The starting design was a small helical binder of 83 residues, set against a cupin domain-containing protein from Spirochaetales. Every structure and every binding outcome described here was a computational prediction, and none was measured.

The target's sequence: MASISEVIKKYNLSPLPGEGGFFRFITEFGNAGCIYYLITKSTFSSMHKLTDDELWFFLEGGTSEQLIIDSNGKEEIRVLNQDNRDSLVNGGSFQGTRLLDGEYALFSTVMSPKYSDDMYSSPDEEFLLSHPKAKEFLN

The starting binder's sequence: MNIKEYLEKAVDIGERFLRGEEVSLREFEDLMASAVQKGGKYEELAKDLFMEVLDFSSSPKGIQPEDMRELVRLARELIKVVQ

The binder sat on its second and third helices. From helix 2, Ala33, Val36 and Gln37 covered the target's Pro15 and Pro17, while Arg26 and Asp30 reached the target's Asn139 and Gly18. From helix 3, Phe50, Met51 and Leu54 gathered around the target's Phe22, flanked by hydrogen bonds from Glu43, Lys47 and Ser58. This design was the first running best.

We began with D30N and E43K. The binder's Asp30 hydrogen-bonded to the backbone of the target's Gly18, and its Glu43 to the target's Ser14. Given these substitutions, the model expected improved binding, and both were carried forward. Asn30 kept the backbone bond, while Lys43 only grazed Ser14. Shedding negative charge may have suited this surface, but neither substitution could be credited alone.

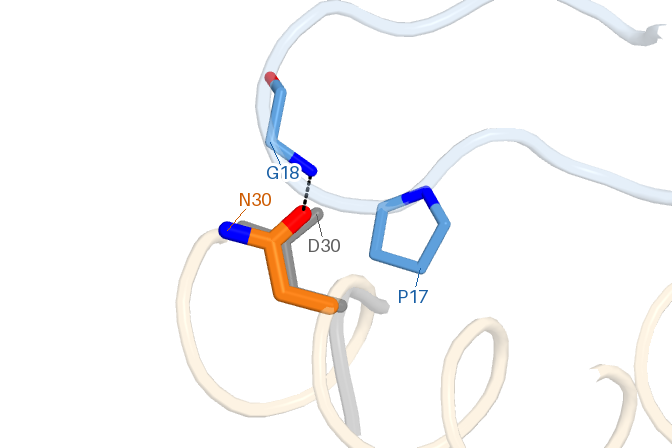
D30N near the target's Pro17 and Gly18, with the old side chain gray, the new one orange and target residues blue. Each close-up shows one of several predicted models, with close polar atoms joined by dashes; the description keeps to bonds found in a majority of the models.

Next came R26A and F50Y. Arg26 now bonded to the target's Gly18 backbone as well as touching Asn139, and Phe50 lay against the target's Pro15 and Phe22. Basically, the pair pushed predicted binding downward. Ala26 lost hold of the target, while Tyr50 kept both neighbors. Either the lost reach or a hydroxyl in a nonpolar patch could have been responsible.

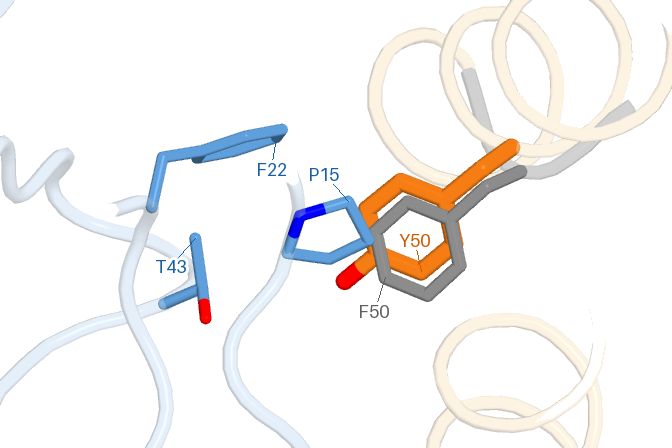
F50Y with the target's Pro15, Phe22 and Thr43.

Consider L18I and A75S, in binder helices 1 and 4, where neither old residue had a steady target contact. Relative to the running best, predicted affinity was raised, and both were kept. The new residues stayed off the interface too, so contacts did not explain the gain.

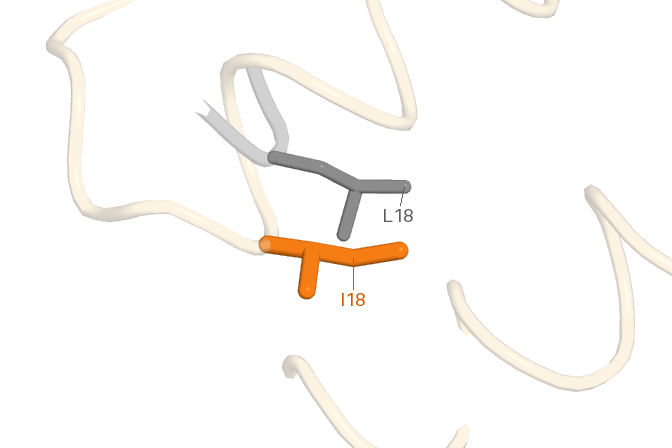
L18I, with no target residue close enough to draw.

The fourth trial combined K47W and S57Q. Lys47 hydrogen-bonded to the target's Asn12 and the backbone of Leu13, while Ser57 just brushed the target's Ser42. The model said the pair greatly weakened the interface, and it could no longer place the binder reliably. A rigid indole probably could not stand in for lysine's flexible amine, though Gln57 may have contributed.

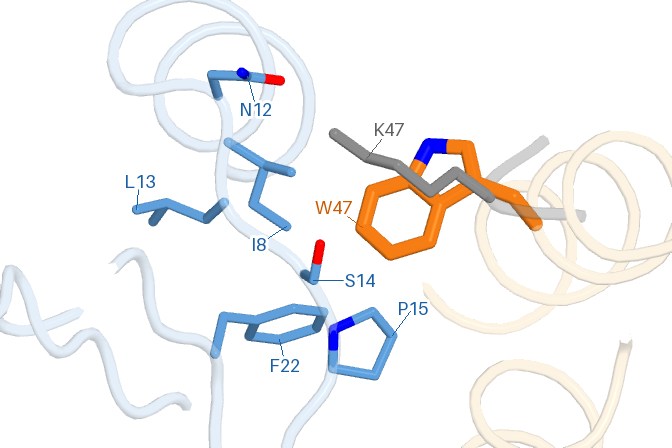
K47W among the target's Ile8, Asn12, Leu13, Ser14, Pro15 and Phe22.

Then came A33L and K43S. Ala33 nestled against the target's Pro15 and Pro17, and Lys43 skimmed the target's Ser14. Given this pair, the model expected sharply diminished binding, with no dependable arrangement of the complex. Leucine may have been too large to fit against the prolines, although the two substitutions were not separated.

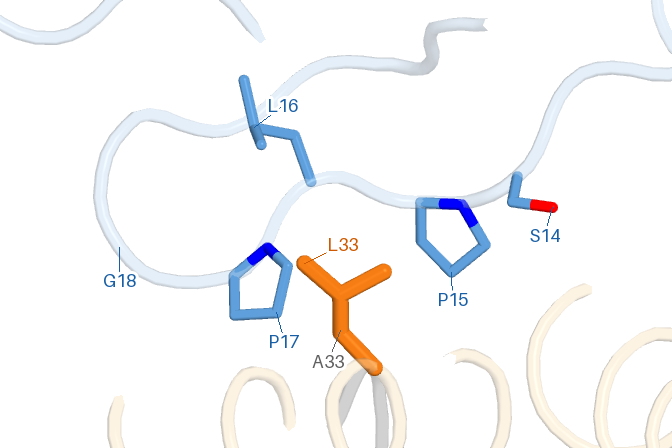
A33L, overlaid on the earlier design's pose, beside target residues Ser14 through Gly18.

We moved to M51Y and S58T. Met51 touched the target's Ser5, Ile8 and Phe22, and Ser58 hydrogen-bonded to the target's Ser42. Basically, these pushed predicted binding far downward and left the binder's position uncertain. A stiff ring might not fit where methionine could bend, or threonine's extra methyl might have disturbed the hydrogen bond.

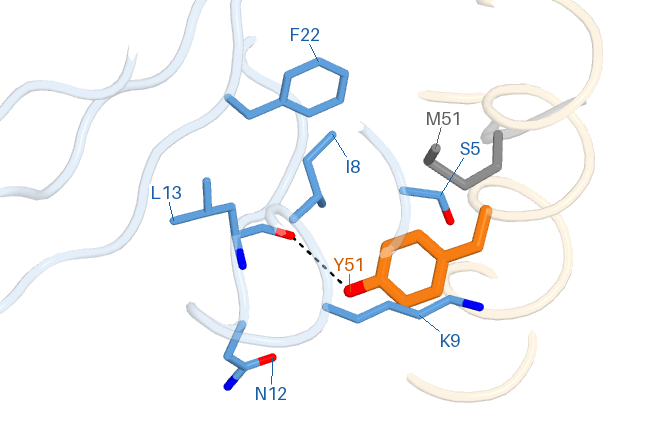
M51Y with target residues including Ser5, Ile8 and Phe22.

Consider S58T again, this time with N30V, so that the bonds to the target's Ser42 and Gly18 were both in play. Relative to the running best, predicted affinity was greatly lowered, and no trustworthy complex emerged. Valine's side chain cannot hydrogen-bond, and both new residues branch close to the backbone, which helices tend to dislike. Either could have been the cause.

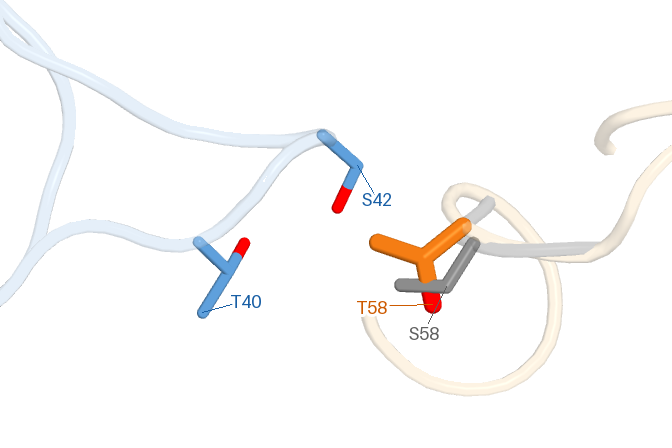
S58T, overlaid on the earlier design's pose, near the target's Thr40 and Ser42.

The eighth trial was A33Y alone, replacing the methyl group that met the target's Pro15 and Pro17. The model said this severely weakened the interface, and it found no convincing placement. As with leucine, the likely trouble was bulk where the helix ran close to the target.

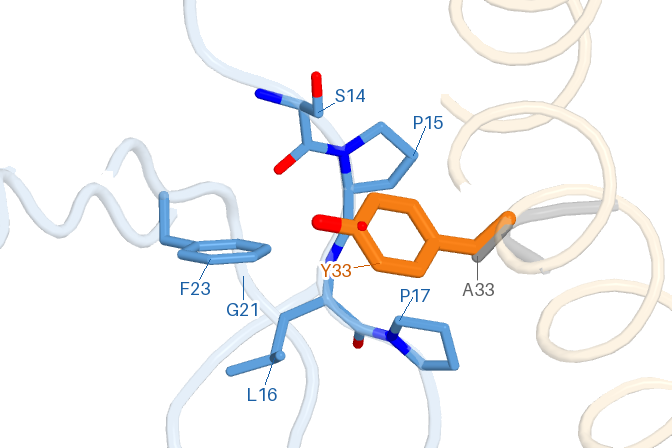
A33Y, overlaid on the earlier design's pose, with target residues including Pro15, Leu16 and Pro17.

One position along was S34D, at a serine that only just reached the target's Pro17. Given this substitution, the model expected much diminished binding and could not settle the binder in place. So light a contact hardly explained the loss, though a charge beside the proline may have been costly to shield from water.

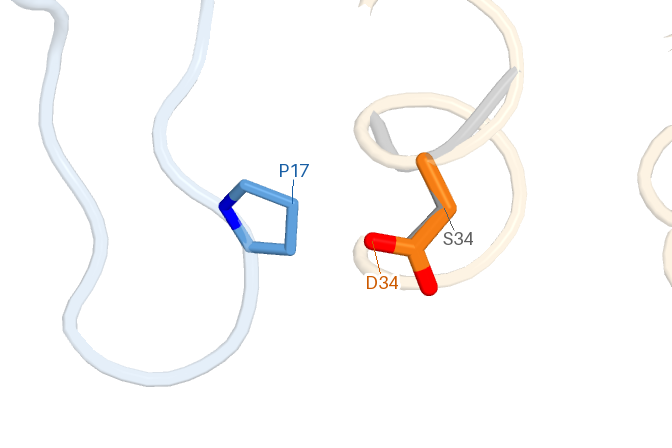
S34D, overlaid on the earlier design's pose, next to the target's Pro17.

K47E reversed the charge of the lysine that bonded to the target's Asn12 and Leu13. Basically, it pushed predicted binding steeply downward, leaving the docking in doubt. Lysine donates hydrogen bonds, whereas glutamate normally only accepts them, so it presumably had nothing to offer a backbone carbonyl.

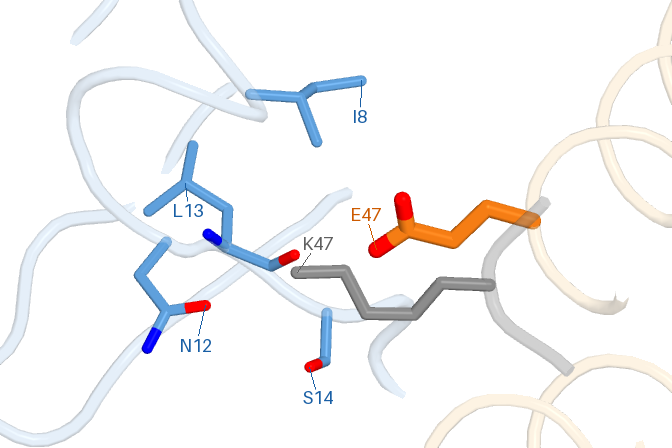
K47E with the target's Ile8, Asn12, Leu13 and Ser14.

Consider R26K, at the arginine touching the target's Gly18 backbone and Asn139. Relative to the running best, predicted affinity was neither clearly raised nor lowered, and arginine stayed. Lys26 gave up the hydrogen bond but still reached Asn139, suggesting that a long, positive side chain was enough.

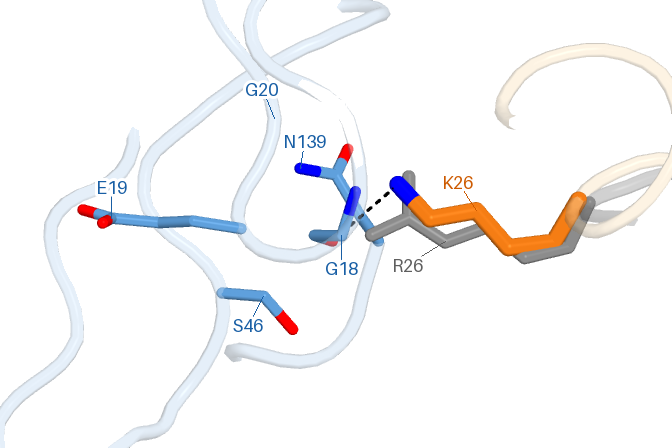
R26K near the target's Gly18, Glu19, Gly20, Ser46 and Asn139.

R26M and K47Y then replaced that arginine together with the lysine holding the target's Asn12 and Leu13. The model said they badly weakened the interface, and the binder had no secure position. Blame could not be divided, but tyrosine, like tryptophan and glutamate, lacked the amine that position 47 seemed to need.

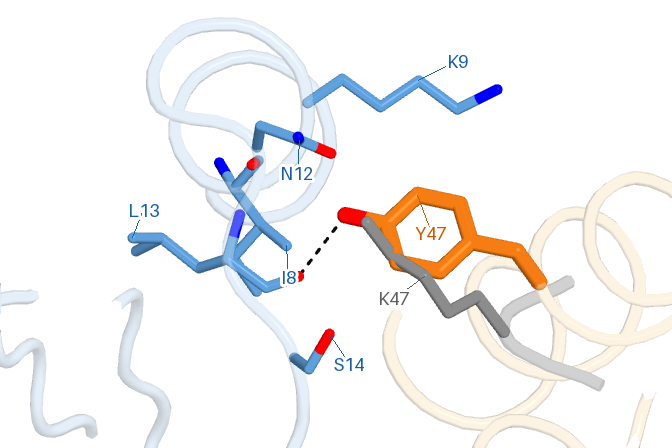
K47Y with the target's Ile8, Lys9, Asn12, Leu13 and Ser14.

The thirteenth trial, F50H, changed the ring lying against the target's Pro15 and Phe22. Given this substitution, the model expected diminished binding. His50 still touched both, but the binder's Met51 lost contact with Phe22. A smaller, more polar ring probably supported this hydrophobic cluster less well.

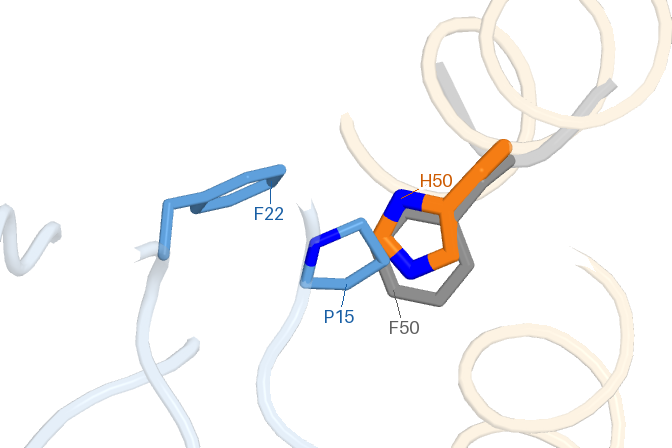
F50H with the target's Pro15 and Phe22.

V81E fell in binder helix 4, at a valine with no lasting target contact. Basically, it pushed predicted binding nowhere, and it was not kept. Glu81 also stayed clear of the target, which was presumably why it mattered so little.

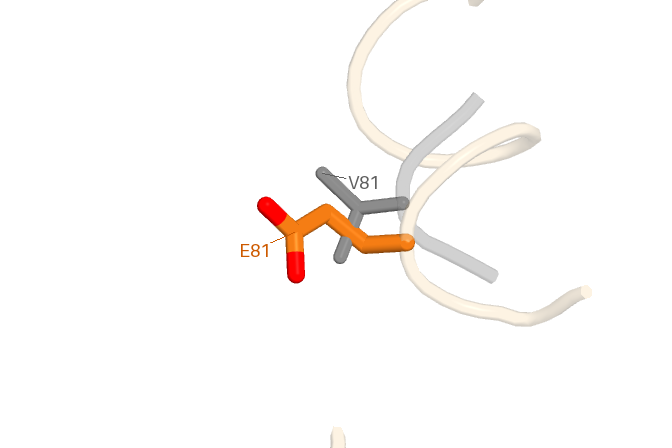
V81E, with no target residue near enough to show.

Consider S58A, which removed the hydroxyl bonded to the target's Ser42. Relative to the running best, predicted affinity was lowered a great deal. Ala58 retained only a glancing contact, so the hydrogen bond appeared to be an important anchor in this design. Threonine, in the earlier pairs, may have presented its own hydroxyl poorly.

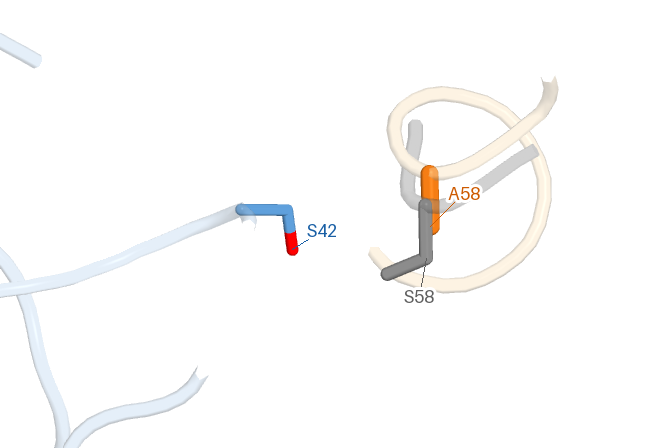
S58A beside the target's Ser42.

V36A trimmed the valine resting on the target's Pro15. The model said this greatly weakened the interface, and it gave no reliable complex. Losing two methyl groups likely left the proline poorly covered.

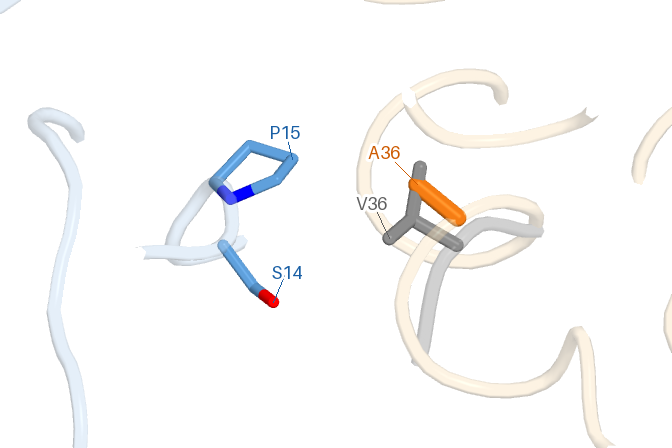
V36A, overlaid on the earlier design's pose, near the target's Ser14 and Pro15.

Next we had R26H and A33V, at the arginine reaching the target's Gly18 and Asn139 and the alanine against its two prolines. Given both, the model expected greatly diminished binding, and the placement became unreliable. Even valine may have crowded position 33, though histidine's shorter reach could also have counted.

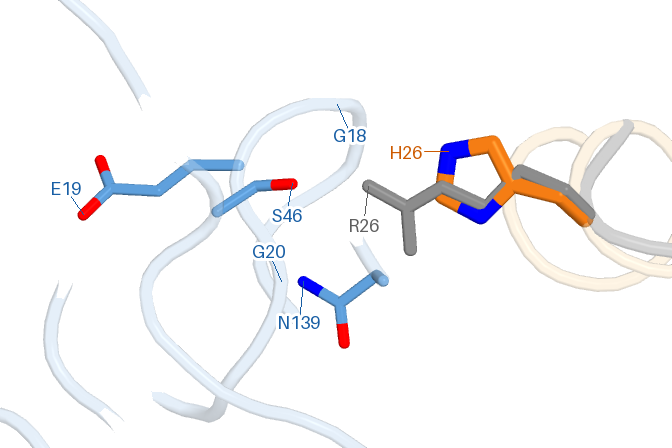
R26H, overlaid on the earlier design's pose, with target residues including Gly18 and Asn139.

L54Y changed a leucine that, in the running best, touched only the target's Phe22. Basically, it pushed predicted binding upward, and it was carried forward. Tyr54 lay against the target's Phe22, Thr40 and Thr43 and hydrogen-bonded to Thr40 and Ser42. Meanwhile the binder's Met51 let go of Ser5, and its Ser58 lost the bond to Ser42. Tyrosine seemed to suit this boundary, with a ring for the nonpolar side and a hydroxyl that took over the polar anchor.

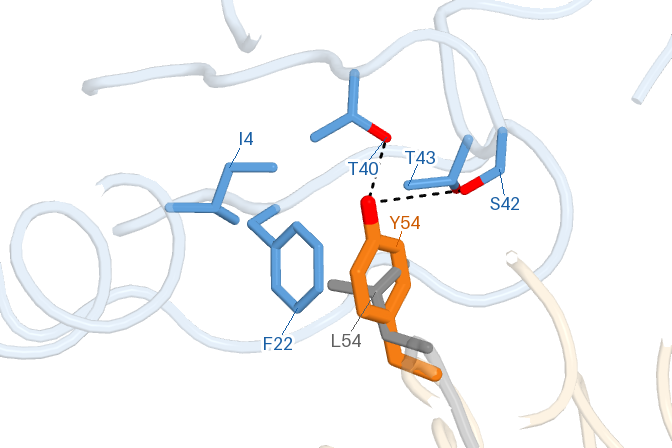
L54Y among the target's Ile4, Phe22, Thr40, Ser42 and Thr43.

Consider N30S and F50N, at the asparagine bonded to the target's Gly18 and the phenylalanine against its Pro15 and Phe22. Relative to the running best, predicted affinity was sharply lowered, and the model could not position the binder with confidence. Serine may have been too short, and asparagine too small and polar for the cluster, but their effects were not separated.

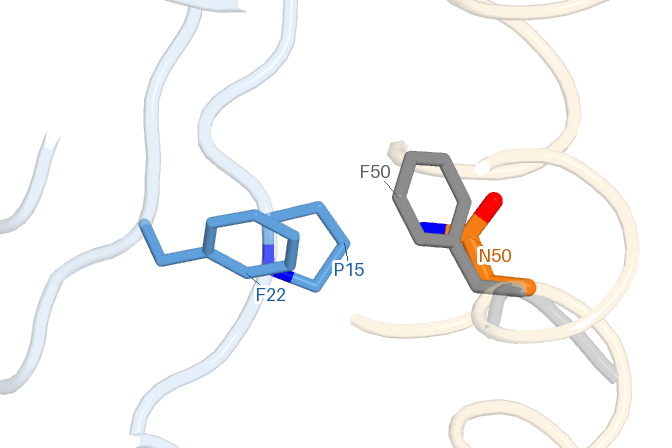
F50N, overlaid on the earlier design's pose, with the target's Pro15 and Phe22.

The best design overall therefore carried L18I, D30N, E43K, L54Y and A75S. It was predicted to bind far better than the starting design, with a confidently modelled interface.

The final binder's sequence: MNIKEYLEKAVDIGERFIRGEEVSLREFENLMASAVQKGGKYKELAKDLFMEVYDFSSSPKGIQPEDMRELVRLSRELIKVVQ

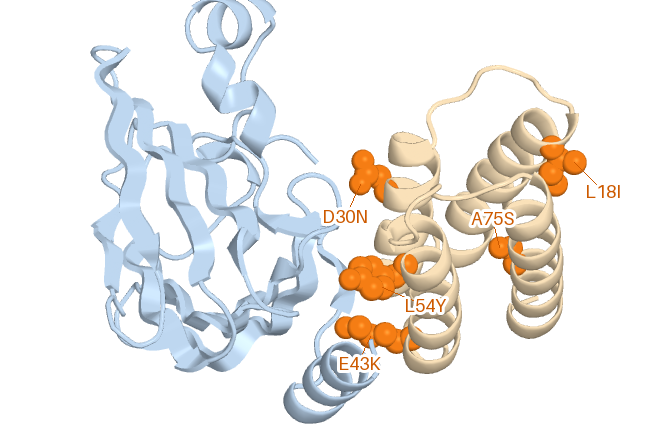
The final complex, with the target pale blue, the binder pale orange and the side chains that differ from the start as orange spheres.

So what did this target want? The predictions favored close nonpolar cover for its Pro15, Pro17 and Phe22. On the binder, that meant a small alanine at 33, valine's bulk at 36 and phenylalanine at 50. Gln37 and Met51 completed the cover, though the first was never varied and the second only in a pair.

Around that core, the predictions favored well-placed hydrogen bonds: Lys47 to the target's Asn12 and Leu13, Asn30 to its Gly18 backbone, and a hydroxyl to its Ser42, supplied first by Ser58 and later by Tyr54, which also reached Thr40 and Thr43. Either arginine or lysine served at binder position 26, beside the target's Asn139. The predictions argued against enlarging binder position 33, shrinking 36, making 50 more polar, putting an acid at 34 or 47, and leaving the target's Ser42 without a partner.